# Nanobody variants against a Saccharopolyspora DNA methyltransferase

The target is a class I SAM-dependent DNA methyltransferase from an unclassified Saccharopolyspora.

Target sequence, possibly a single domain: MRDFAESSRREQAAAFDTIGGAYDAAFGQREAQLAAGEWLAGALPQRARVLDLGCGTGLPTAAQLVDAGFDVTGVDISAEMLRLARGNVPEADLHRRDMLTLRPDGADGLGRFDAATAFFSLLMLSRAEIAEMLATLGRLLVPGGLLALSMVEMDQDYQQVSFLGSEIRVSGYPRQELSRMLEPARFTILEDHVVAYQPTDTSTGAEPEMQHYLRCRRD

Starting nanobody, numbered sequentially along the chain: QVQLQESGGGLVQAGGSLRLSCAAAGRTSSIRVMGWFRQAPGKEREFVGTMYLRWGITYYADSVKGRFIISRDNAKNTVYLQMNSLKPEDTAVYYCAARKGKKGSYLGFDYWGQGTQVTVSS

Predicted complex (target, then binder):
Amino acid sequence: MRDFAESSRREQAAAFDTIGGAYDAAFGQREAQLAAGEWLAGALPQRARVLDLGCGTGLPTAAQLVDAGFDVTGVDISAEMLRLARGNVPEADLHRRDMLTLRPDGADGLGRFDAATAFFSLLMLSRAEIAEMLATLGRLLVPGGLLALSMVEMDQDYQQVSFLGSEIRVSGYPRQELSRMLEPARFTILEDHVVAYQPTDTSTGAEPEMQHYLRCRRD
Amino acid sequence: QVQLQESGGGLVQAGGSLRLSCAAAGRTSSIRVMGWFRQAPGKEREFVGTMYLRWGITYYADSVKGRFIISRDNAKNTVYLQMNSLKPEDTAVYYCAARKGKKGSYLGFDYWGQGTQVTVSS
């Protein structure tokens, strides 16, 4: 049992409870994220089951996926983020849940999904946990299911940083290192690119970053 | 059926501003996304930007980000494109587009206007 890991996840949840809607204000222009969601909208039929990992306030991704006609399940560890998401995207099936506990089968199983989105959410895990989560995503997706993933490009493992007035821990990889993790996790990379992102509102301390986007298919 | 009518095009000097309007008429309650595209002579039609009407979420092409702003007037079923810091490269016919319904992409629009010419002189 890892008491430190459970305590650390509670601290991460508390930080995002404090951040709340300020996240959306700081990151107002999310064109690459929206483009990835439009890729899913074009690739999948109506009522496809889509899992949004770390759905936050539901904007923009859960809203985009619901608008596309998908059956959306969203998960997040922050109670305040989910409260906002229920207001923004009442059509989505929203769960307060640690993503590492997700499974397709059993009493609390979610079934399998035709696609999953993980936009800037896996970075809240340690590198070991990110590797575990990629394997879990392989089990949560149907064969041929799609994954849209984004991370901030960095070379850190669970490093404490200040973010929007709160203390959080983040992990990330250089581009090539993250990309090399996907094939062993049984994903085929369909698209892999990096974008320079400039925040639209820097009054809350948001800073420029390099964002790594991956579009994948589960083998 | 939905009809879209653009207005506000014209000739403007580089560095200037112009506001386009797109009025929607007909069965507009099913429209979920409205947007703007443009086509310069000899080029393919290019995405400019969109708005998800329910949430006000906007999405812009890189070439116009920070200069163009999409807004709406809920009472008039009208979407606007405010174009600032215009460049000769912005010269094109600008089209309003609307997407109803449950599935699509920002490139998969169901209804299109006739277009309005914008010319930016140097």
């Amino acid at each position: 049992m890892r008491d430190f890991a459970e305590s650390s996840r509670r601290e991460q949840a508390a930080a995002f409870d404090t951040i709340g809607g300020a996240y959306d204000a700081a990151f107002g222009q999310r064109e690459a994220q929206l483009a990835a969601g439009e890729w899913l909208a074009g690739a999948l039929p109506q009522r496809a089951r889509v899992l949004d990992l770390g759905c936050g306030t539901g904007l923009p991704t859960a809203a985009q996926l619901v608008d596309a006609g998908f059956d959306v399940t969203g998960v997040d560890i922050s109670a305040e983020m989910l409260r906002l998401a229920r207001g923004n995207v009442p059509e989505a099936d929203l769960h307060r849940r640690d993503m590492l506990t997700l499974r397709p089968d059993g009493a609390d199983g979610l079934g399998r999904f035709d696609a999953a989105t993980a936009f800037f959410s896996l970075l809240m895990l340690s590198r070991a946990e990110i590797a575990e989560m990629l394997a879990t995503l392989g089990r949560l997706l149907v064969p041929g299911g799609l994954l849209a993933l984004s991370m901030v490009e960095m070379d850190q493992d669970y490093q404490q940083v200040s973010f929007l007035g709160s203390e959080i821990r983040v992990s990330g990889y250089p581009r090539q290192e993250l990309s090399r993790m996907l094939e062993p996790a049984r994903f085929t990379i369909l698209e892999d690119h990096v974008v320079a992102y400039q925040p639209t509102d820097t009054s809350t301390g948001a800073e420029p970053e390099m964002q790594h986007y991956l579009r994948c298919r589960r083998d | 059926q939905v009809q879209l009518q653009e207005s506000g095009g014209g000739l403007v000097q580089a560095g200037g501003s112009l506001r386009l309007s797109c009025a929607a008429a007909g069965r507009t309650s099913s429209i979920r996304v409205m947007g703007w595209f443009r086509q310069a002579p000899g080029k393919e039609r290019e995405f400019v930007g969109t708005m998800y009407l329910r949430w006000g979420i906007t999405y812009y092409a890189d070439s116009v980000k920070g200069r163009f702003i999409i807004s709406r007037d809920n009472a008039k079923n009208t979407v606007y494109l405010q174009m600032n810091s215009l460049k000769p490269e912005d010269t094109a016919v600008y089209y309003c587009a609307a997407r109803k319904g449950k599935k699509g992409s920002y490139l998969g629009f169901d209804y299109w206007g006739q277009g309005t010419q914008v010319t930016v002189s140097s």

All structures and binding outcomes described here are computed predictions, not measurements.

## Ile57Phe and Lys102His

In the starting binder, Ile57 of CDR2 rests against target Leu34 and Pro60, while Lys102 of CDR3 grazes target Gln46 and Ala68. Swapping them for phenylalanine and histidine scores far below the start, which remains the working design. The variant cannot be placed reliably on the target. A phenyl ring may fit poorly where isoleucine sat, though either swap could be responsible.

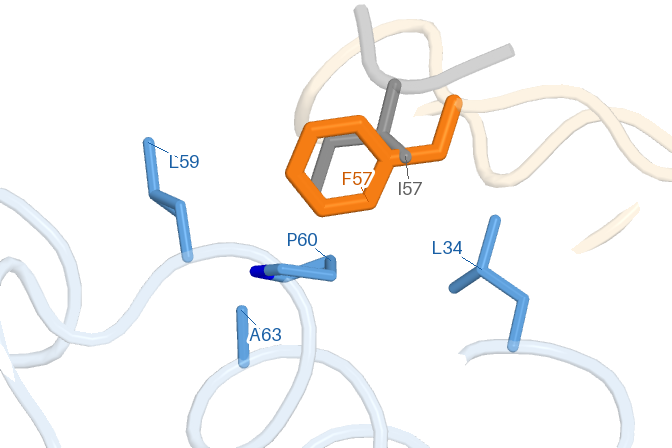
Ile57Phe is shown with the old side chain in gray, the new one in orange, and target Leu34, Leu59, Pro60 and Ala63 in blue. Each close-up shows one of several predicted models, with close polar atoms joined by dashes; the text follows the consensus of the predictions, so the two can differ.

## Tyr52Phe and Arg99Thr

Binder Tyr52 in CDR2 hydrogen-bonds to target Glu38 and Gln64 and leans on Asp67. Binder Arg99 in CDR3 forms salt bridges to the same acidic residues. Phenylalanine and threonine here are expected to reduce affinity sharply, and neither is kept. No dependable complex emerges, plausibly because both the hydroxyl and the positive charge facing those carboxylates are gone.

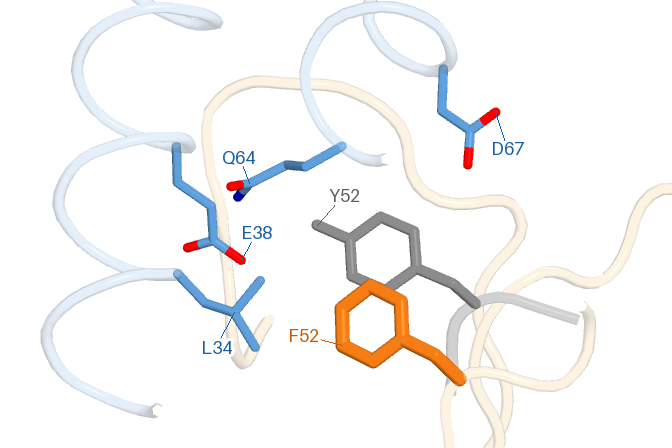
Tyr52Phe appears with target Leu34, Glu38, Gln64 and Asp67.

## Arg54His and Lys102Gly

This step puts histidine at CDR2's Arg54, which pairs with target Glu91, and glycine at the binder's lightly engaged Lys102. The variant is predicted to bind far worse and is dropped. Its position on the target is uncertain. Histidine, shorter and mostly neutral, probably cannot maintain the salt bridge, and glycine may also loosen CDR3.

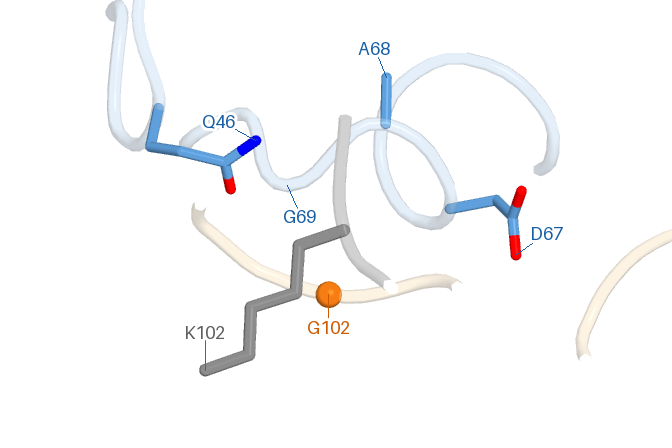
Lys102Gly is overlaid on the earlier pose, near target Gln46, Asp67, Ala68 and Gly69.

## Trp55Ile and Lys103His

Binder Trp55 in CDR2 covers target Leu59, Ala63 and Asp67 and hydrogen-bonds to the Asn88 backbone. Lys103 in CDR3 only brushes target Gln46, Asp67 and Ala68. Changing them to isoleucine and histidine is predicted to be very harmful, so the start stands. No clear binding mode remains. Isoleucine lacks the indole's broad face and its NH donor, which may account for the loss.

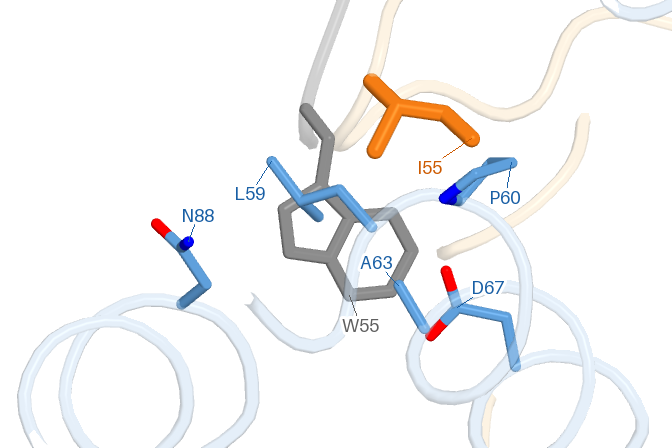
Trp55Ile is drawn among target Leu59, Pro60, Ala63, Asp67 and Asn88.

## Arg32Asn and Arg99Tyr

Asparagine replaces CDR1's Arg32, which lies against target Asp67 in a salt bridge, and tyrosine replaces binder Arg99, the partner of target Glu38 and Asp67. The pair scores far below the working design and is discarded. The complex is too uncertain to read, but removing positive charge opposite an acidic surface is a likely cause.

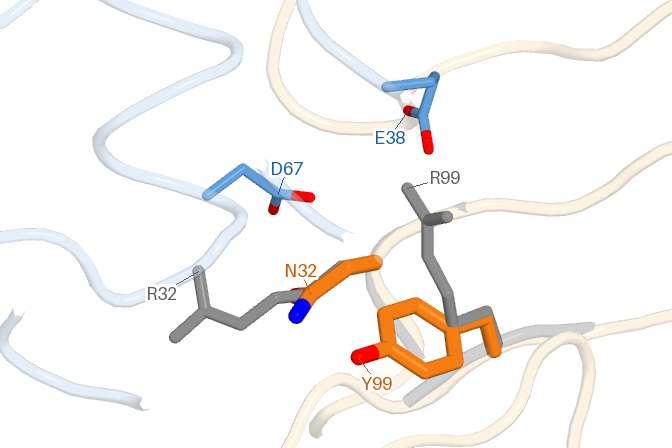
Arg32Asn and Arg99Tyr are overlaid on the earlier pose, beside target Glu38 and Asp67.

## Lys102Leu and Lys103Leu

These neighbouring CDR3 lysines, both skimming the target around Gln46 and Ala68, become leucines. A large drop in affinity is expected, and the lysines stay. The variant finds no convincing placement. Such faint original contacts do not explain the result, although the loop's charge or shape may matter.

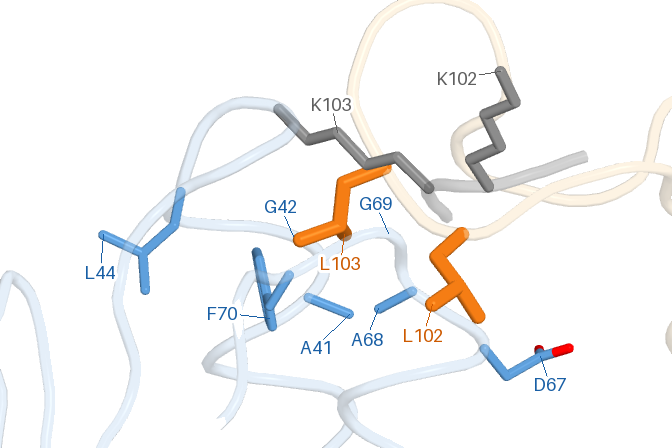
Lys102Leu and Lys103Leu are overlaid on the earlier pose, with target residues including Ala41, Asp67 and Ala68.

## Val33Leu and Phe109Ile

Val33 in CDR1, marginally in contact with target Asp67, becomes leucine. Phe109 in CDR3, which has no persistent target contact, becomes isoleucine. This variant is predicted to bind better and becomes the working design. Neither new residue steadily touches the target, but binder Lys102 now meets target Gly69, while binder Arg32 stops packing against target Asp67. The benefit is probably indirect, arising from how the loops settle.

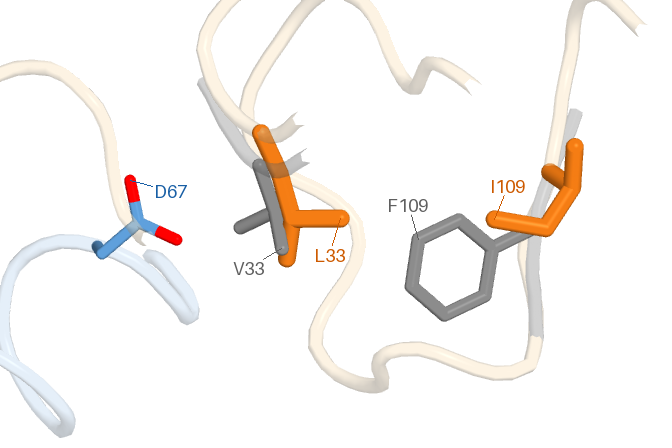
Val33Leu and Phe109Ile are shown with target Asp67.

## Lys102Pro and Lys103Arg

Binder Lys102 now lies against target Asp67 and Gly69, with its backbone hydrogen-bonded to Gln46, and binder Lys103 grazes target Gln46 and Asp67. With proline and arginine in their places, the variant scores below the working design and is set aside. Pro102 keeps the backbone bond but not the packing, and Arg103 only brushes target Gln46 and Ala68. The lost packing seems to go uncompensated here.

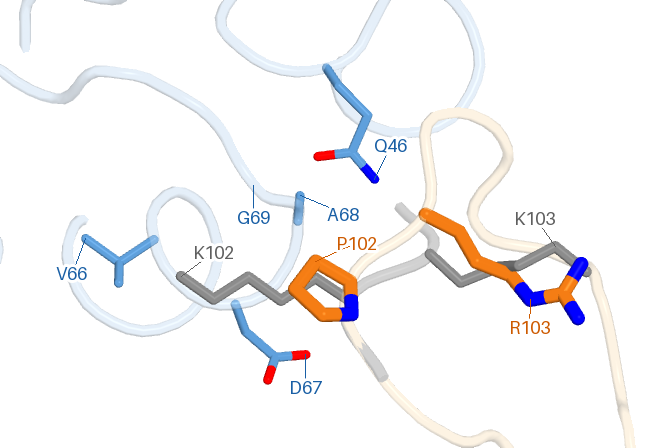
Lys102Pro and Lys103Arg appear beside target Gln46 and Val66 through Gly69.

## Lys102Leu and Ser105Lys

Leucine replaces the same Lys102, and lysine replaces CDR3's Ser105, which lightly touches target Glu38 and Ala41. Predicted binding is far worse, so the working design is unchanged. No trustworthy arrangement is found. Net charge is preserved, which suggests that overall charge alone cannot hold this loop on the target.

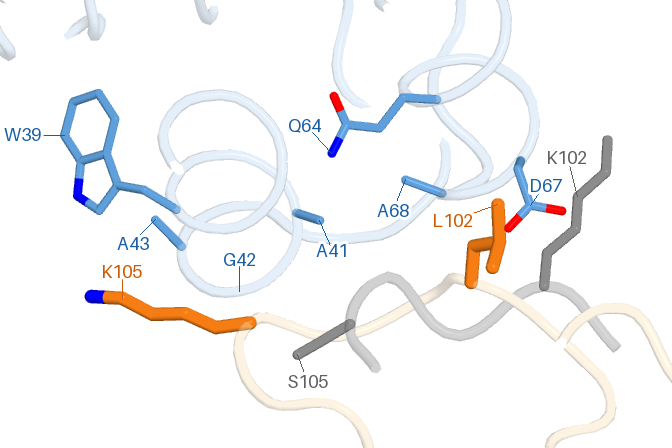
Lys102Leu and Ser105Lys are overlaid on the earlier pose, with target residues including Ala41, Gln64 and Asp67.

## Ile57Tyr and Tyr59Asn

In CDR2, Ile57 contacts target Leu34 and Pro60, and Tyr59 lies along the target helix at Glu31, Leu34 and Ala35. Swapping them for tyrosine and asparagine is expected to reduce affinity greatly, and both are rejected. The new contacts cannot be assigned. Tyr57 may crowd a nonpolar patch, while the small, polar Asn59 would cover less of the helix.

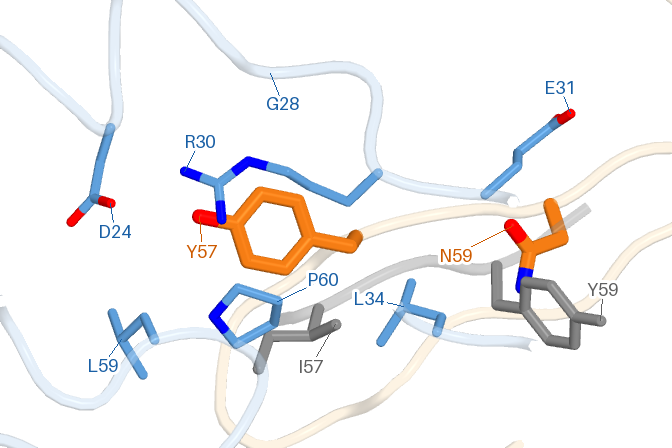
Ile57Tyr and Tyr59Asn are drawn with target residues including Glu31, Leu34 and Pro60.

## Tyr52Val and Tyr59Trp

Binder Tyr52, hydrogen-bonded to target Glu38 and resting on Asp67, becomes valine. Binder Tyr59, on target Glu31, Leu34 and Ala35, becomes tryptophan. The combination scores far below the working design and is not adopted. It has no well-defined docking position. Valine probably cannot span the gap that tyrosine fills, and tryptophan may be too bulky for the helix face.

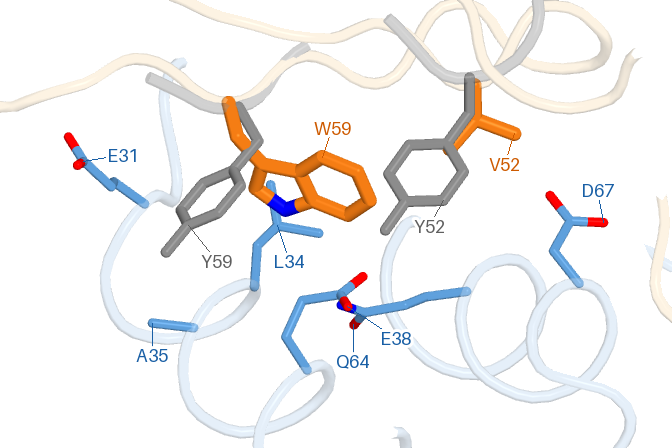
Tyr52Val and Tyr59Trp appear with target Glu31, Leu34, Ala35, Glu38, Gln64 and Asp67.

## Lys103Arg and Tyr106Val

In CDR3, arginine replaces Lys103, still only grazing target Gln46 and Asp67. Valine replaces binder Tyr106, which presses on target Glu38 and bonds to it through its own backbone. Together they are expected to enhance affinity greatly, and both join the working design.

Arg103 makes a backbone-to-backbone hydrogen bond with target Asp67, and Val106 preserves the Glu38 interactions. Framework Tyr60 gains a backbone bond to target Glu31, while binder Tyr52 loses its bond to Glu38. Arg103 made no such bond alongside Pro102 and Tyr106, so the smaller valine may help the loop seat, though neither swap is tested alone.

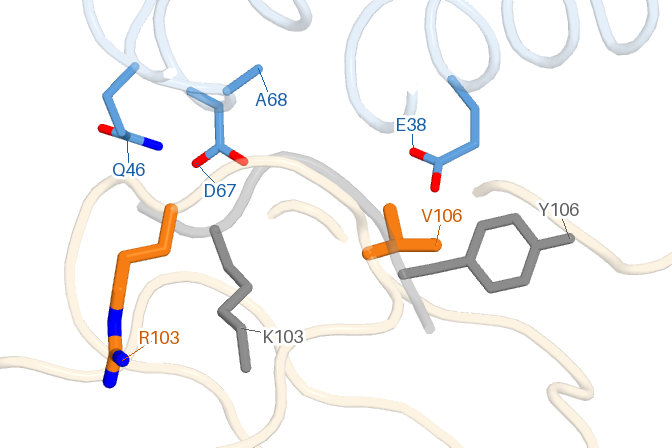
Lys103Arg and Tyr106Val are shown near target Glu38, Gln46, Asp67 and Ala68.

## Lys102Pro and Gly104Arg

Binder Lys102 now contacts target Val66 and Asp67 and forms a salt bridge with Glu91, while binder Gly104 shares a main-chain hydrogen bond with target Ala68. Introducing proline and arginine is predicted to be very harmful, and neither is retained. Both new residues merely skim the target. Binder Ser105 loses a hydrogen bond to target Glu38, although binder Tyr52 regains one. A side chain at position 104 may keep the backbones apart.

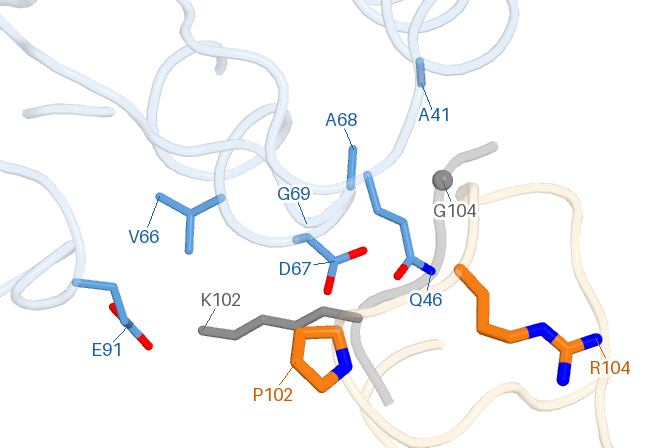
Lys102Pro and Gly104Arg are drawn with target residues including Gln46, Asp67, Ala68 and Glu91.

## Lys102Pro and Gly108Asn

Proline again replaces binder Lys102, with its contacts to target Val66, Asp67 and Glu91. Asparagine replaces CDR3's Gly108, which has no lasting target contact. The variant scores above the working design and takes its place. Pro102 rests on target Asp67, binder Tyr52 gains packing against target Gln64, and Asn108 stays off the interface. The lysine's salt bridge thus appears dispensable. Either swap might stiffen the loop, but the earlier proline variants suggest that any benefit depends on neighbouring residues.

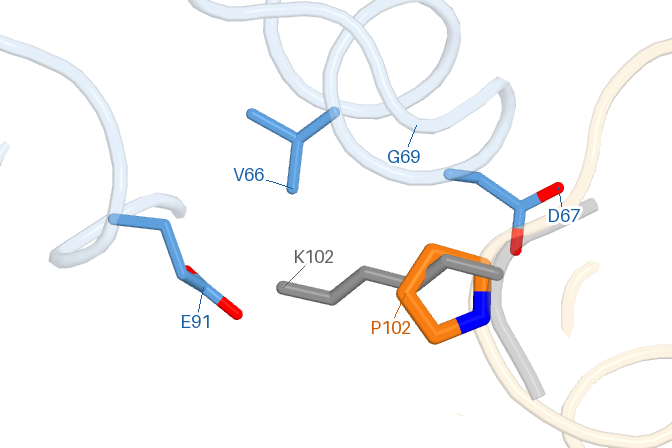
Lys102Pro appears beside target Val66, Asp67, Gly69 and Glu91.

## Tyr52Glu and Arg103Phe

Binder Tyr52, which hydrogen-bonds to target Gln64 and lies against it and Asp67, becomes glutamate. Binder Arg103, joined backbone to backbone with target Asp67, becomes phenylalanine. The variant is predicted to bind far worse and is abandoned. Its placement is unresolved. Glutamate is probably repelled by target Glu38 and Asp67, and losing the arginine's charge could compound that.

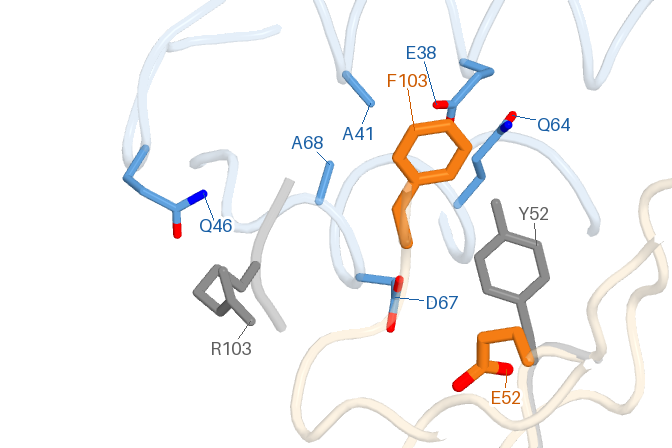
Tyr52Glu and Arg103Phe are overlaid on the earlier pose, with target residues including Glu38, Gln64 and Asp67.

## Tyr59Arg and Gly104Ala

This step puts arginine at binder Tyr59, now covering target Leu34, Ala35 and Glu38, and alanine at binder Gly104, the backbone partner of target Ala68. It scores far below the working design, which is kept.

Arg59 still touches Leu34 and forms a salt bridge with Glu38, and binder Arg32 gains one with target Asp67. However, Ala104 lacks the Ala68 bond, binder Arg99 loses its bond to the Asp67 backbone, and binder Pro102 and Tyr52 lose packing against Asp67 and Gln64, respectively. As with arginine at 104, a side chain there may displace CDR3, though the swap at 59 could contribute.

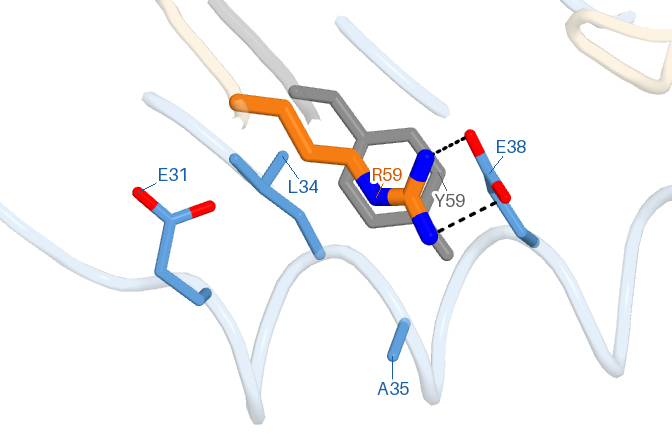
Tyr59Arg is shown with target Glu31, Leu34, Ala35 and Glu38.

## Ser105Ala and Leu107Tyr

In CDR3, Ser105 hydrogen-bonds to target Glu38, which binder Leu107 only just reaches. Alanine and tyrosine at these positions are predicted to be harmful and are not carried forward. Ala105 settles against target Ala41, and Tyr107 grazes target Glu38 and Gly42. These contacts probably fail to make up for the serine hydroxyl's bond to the carboxylate.

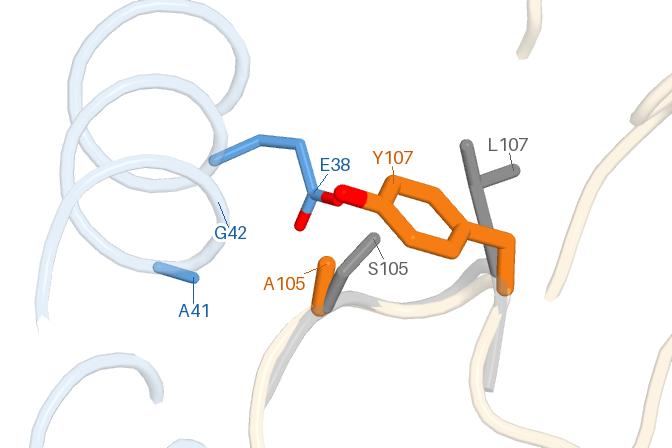
Ser105Ala and Leu107Tyr appear near target Glu38, Ala41 and Gly42.

## Final design and target preferences

The best design carries Val33Leu, Lys102Pro, Lys103Arg, Tyr106Val, Gly108Asn and Phe109Ile. It is predicted to bind far better than the start, and its interface is modelled with confidence.

Final sequence: QVQLQESGGGLVQAGGSLRLSCAAAGRTSSIRLMGWFRQAPGKEREFVGTMYLRWGITYYADSVKGRFIISRDNAKNTVYLQMNSLKPEDTAVYYCAARKGPRGSVLNIDYWGQGTQVTVSS

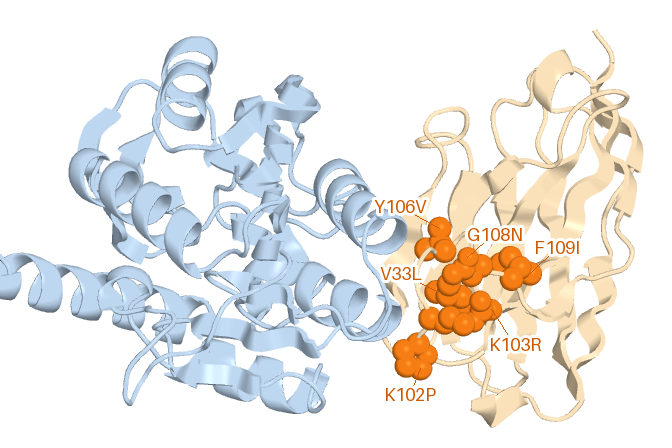
The final complex has the target in pale blue, the binder in pale orange, and side chains that differ from the start as orange spheres.

The predictions favor an unchanged CDR2. Tyr52 offers a ring and a hydroxyl to target Gln64 and Asp67, and Arg54 brings a long, positive side chain to target Glu91. Trp55 spreads a broad aromatic face over target Leu59 and Ala63, while the branched Ile57 and aromatic Tyr59 cover the patch around target Leu34. The backbone of framework Tyr60 reaches target Glu31.

In CDR3, they favor a positive Arg99 against target Asp67 and a loop whose backbone can bond to the target, through Arg103 to Asp67, Gly104 to Ala68 and the compact Val106 to Glu38. A small hydroxyl side chain suits binder position 105, and proline fits at 102 in this final loop.

Because the swaps come in pairs, individual preferences remain inferences. With that caution, the predictions argue against removing the binder's arginines opposite acidic residues, placing an acid at 52, shrinking the CDR2 aromatics, putting a ring at 57 or adding a side chain at 104. New salt bridges appear to be a poor trade for CDR3's close backbone fit.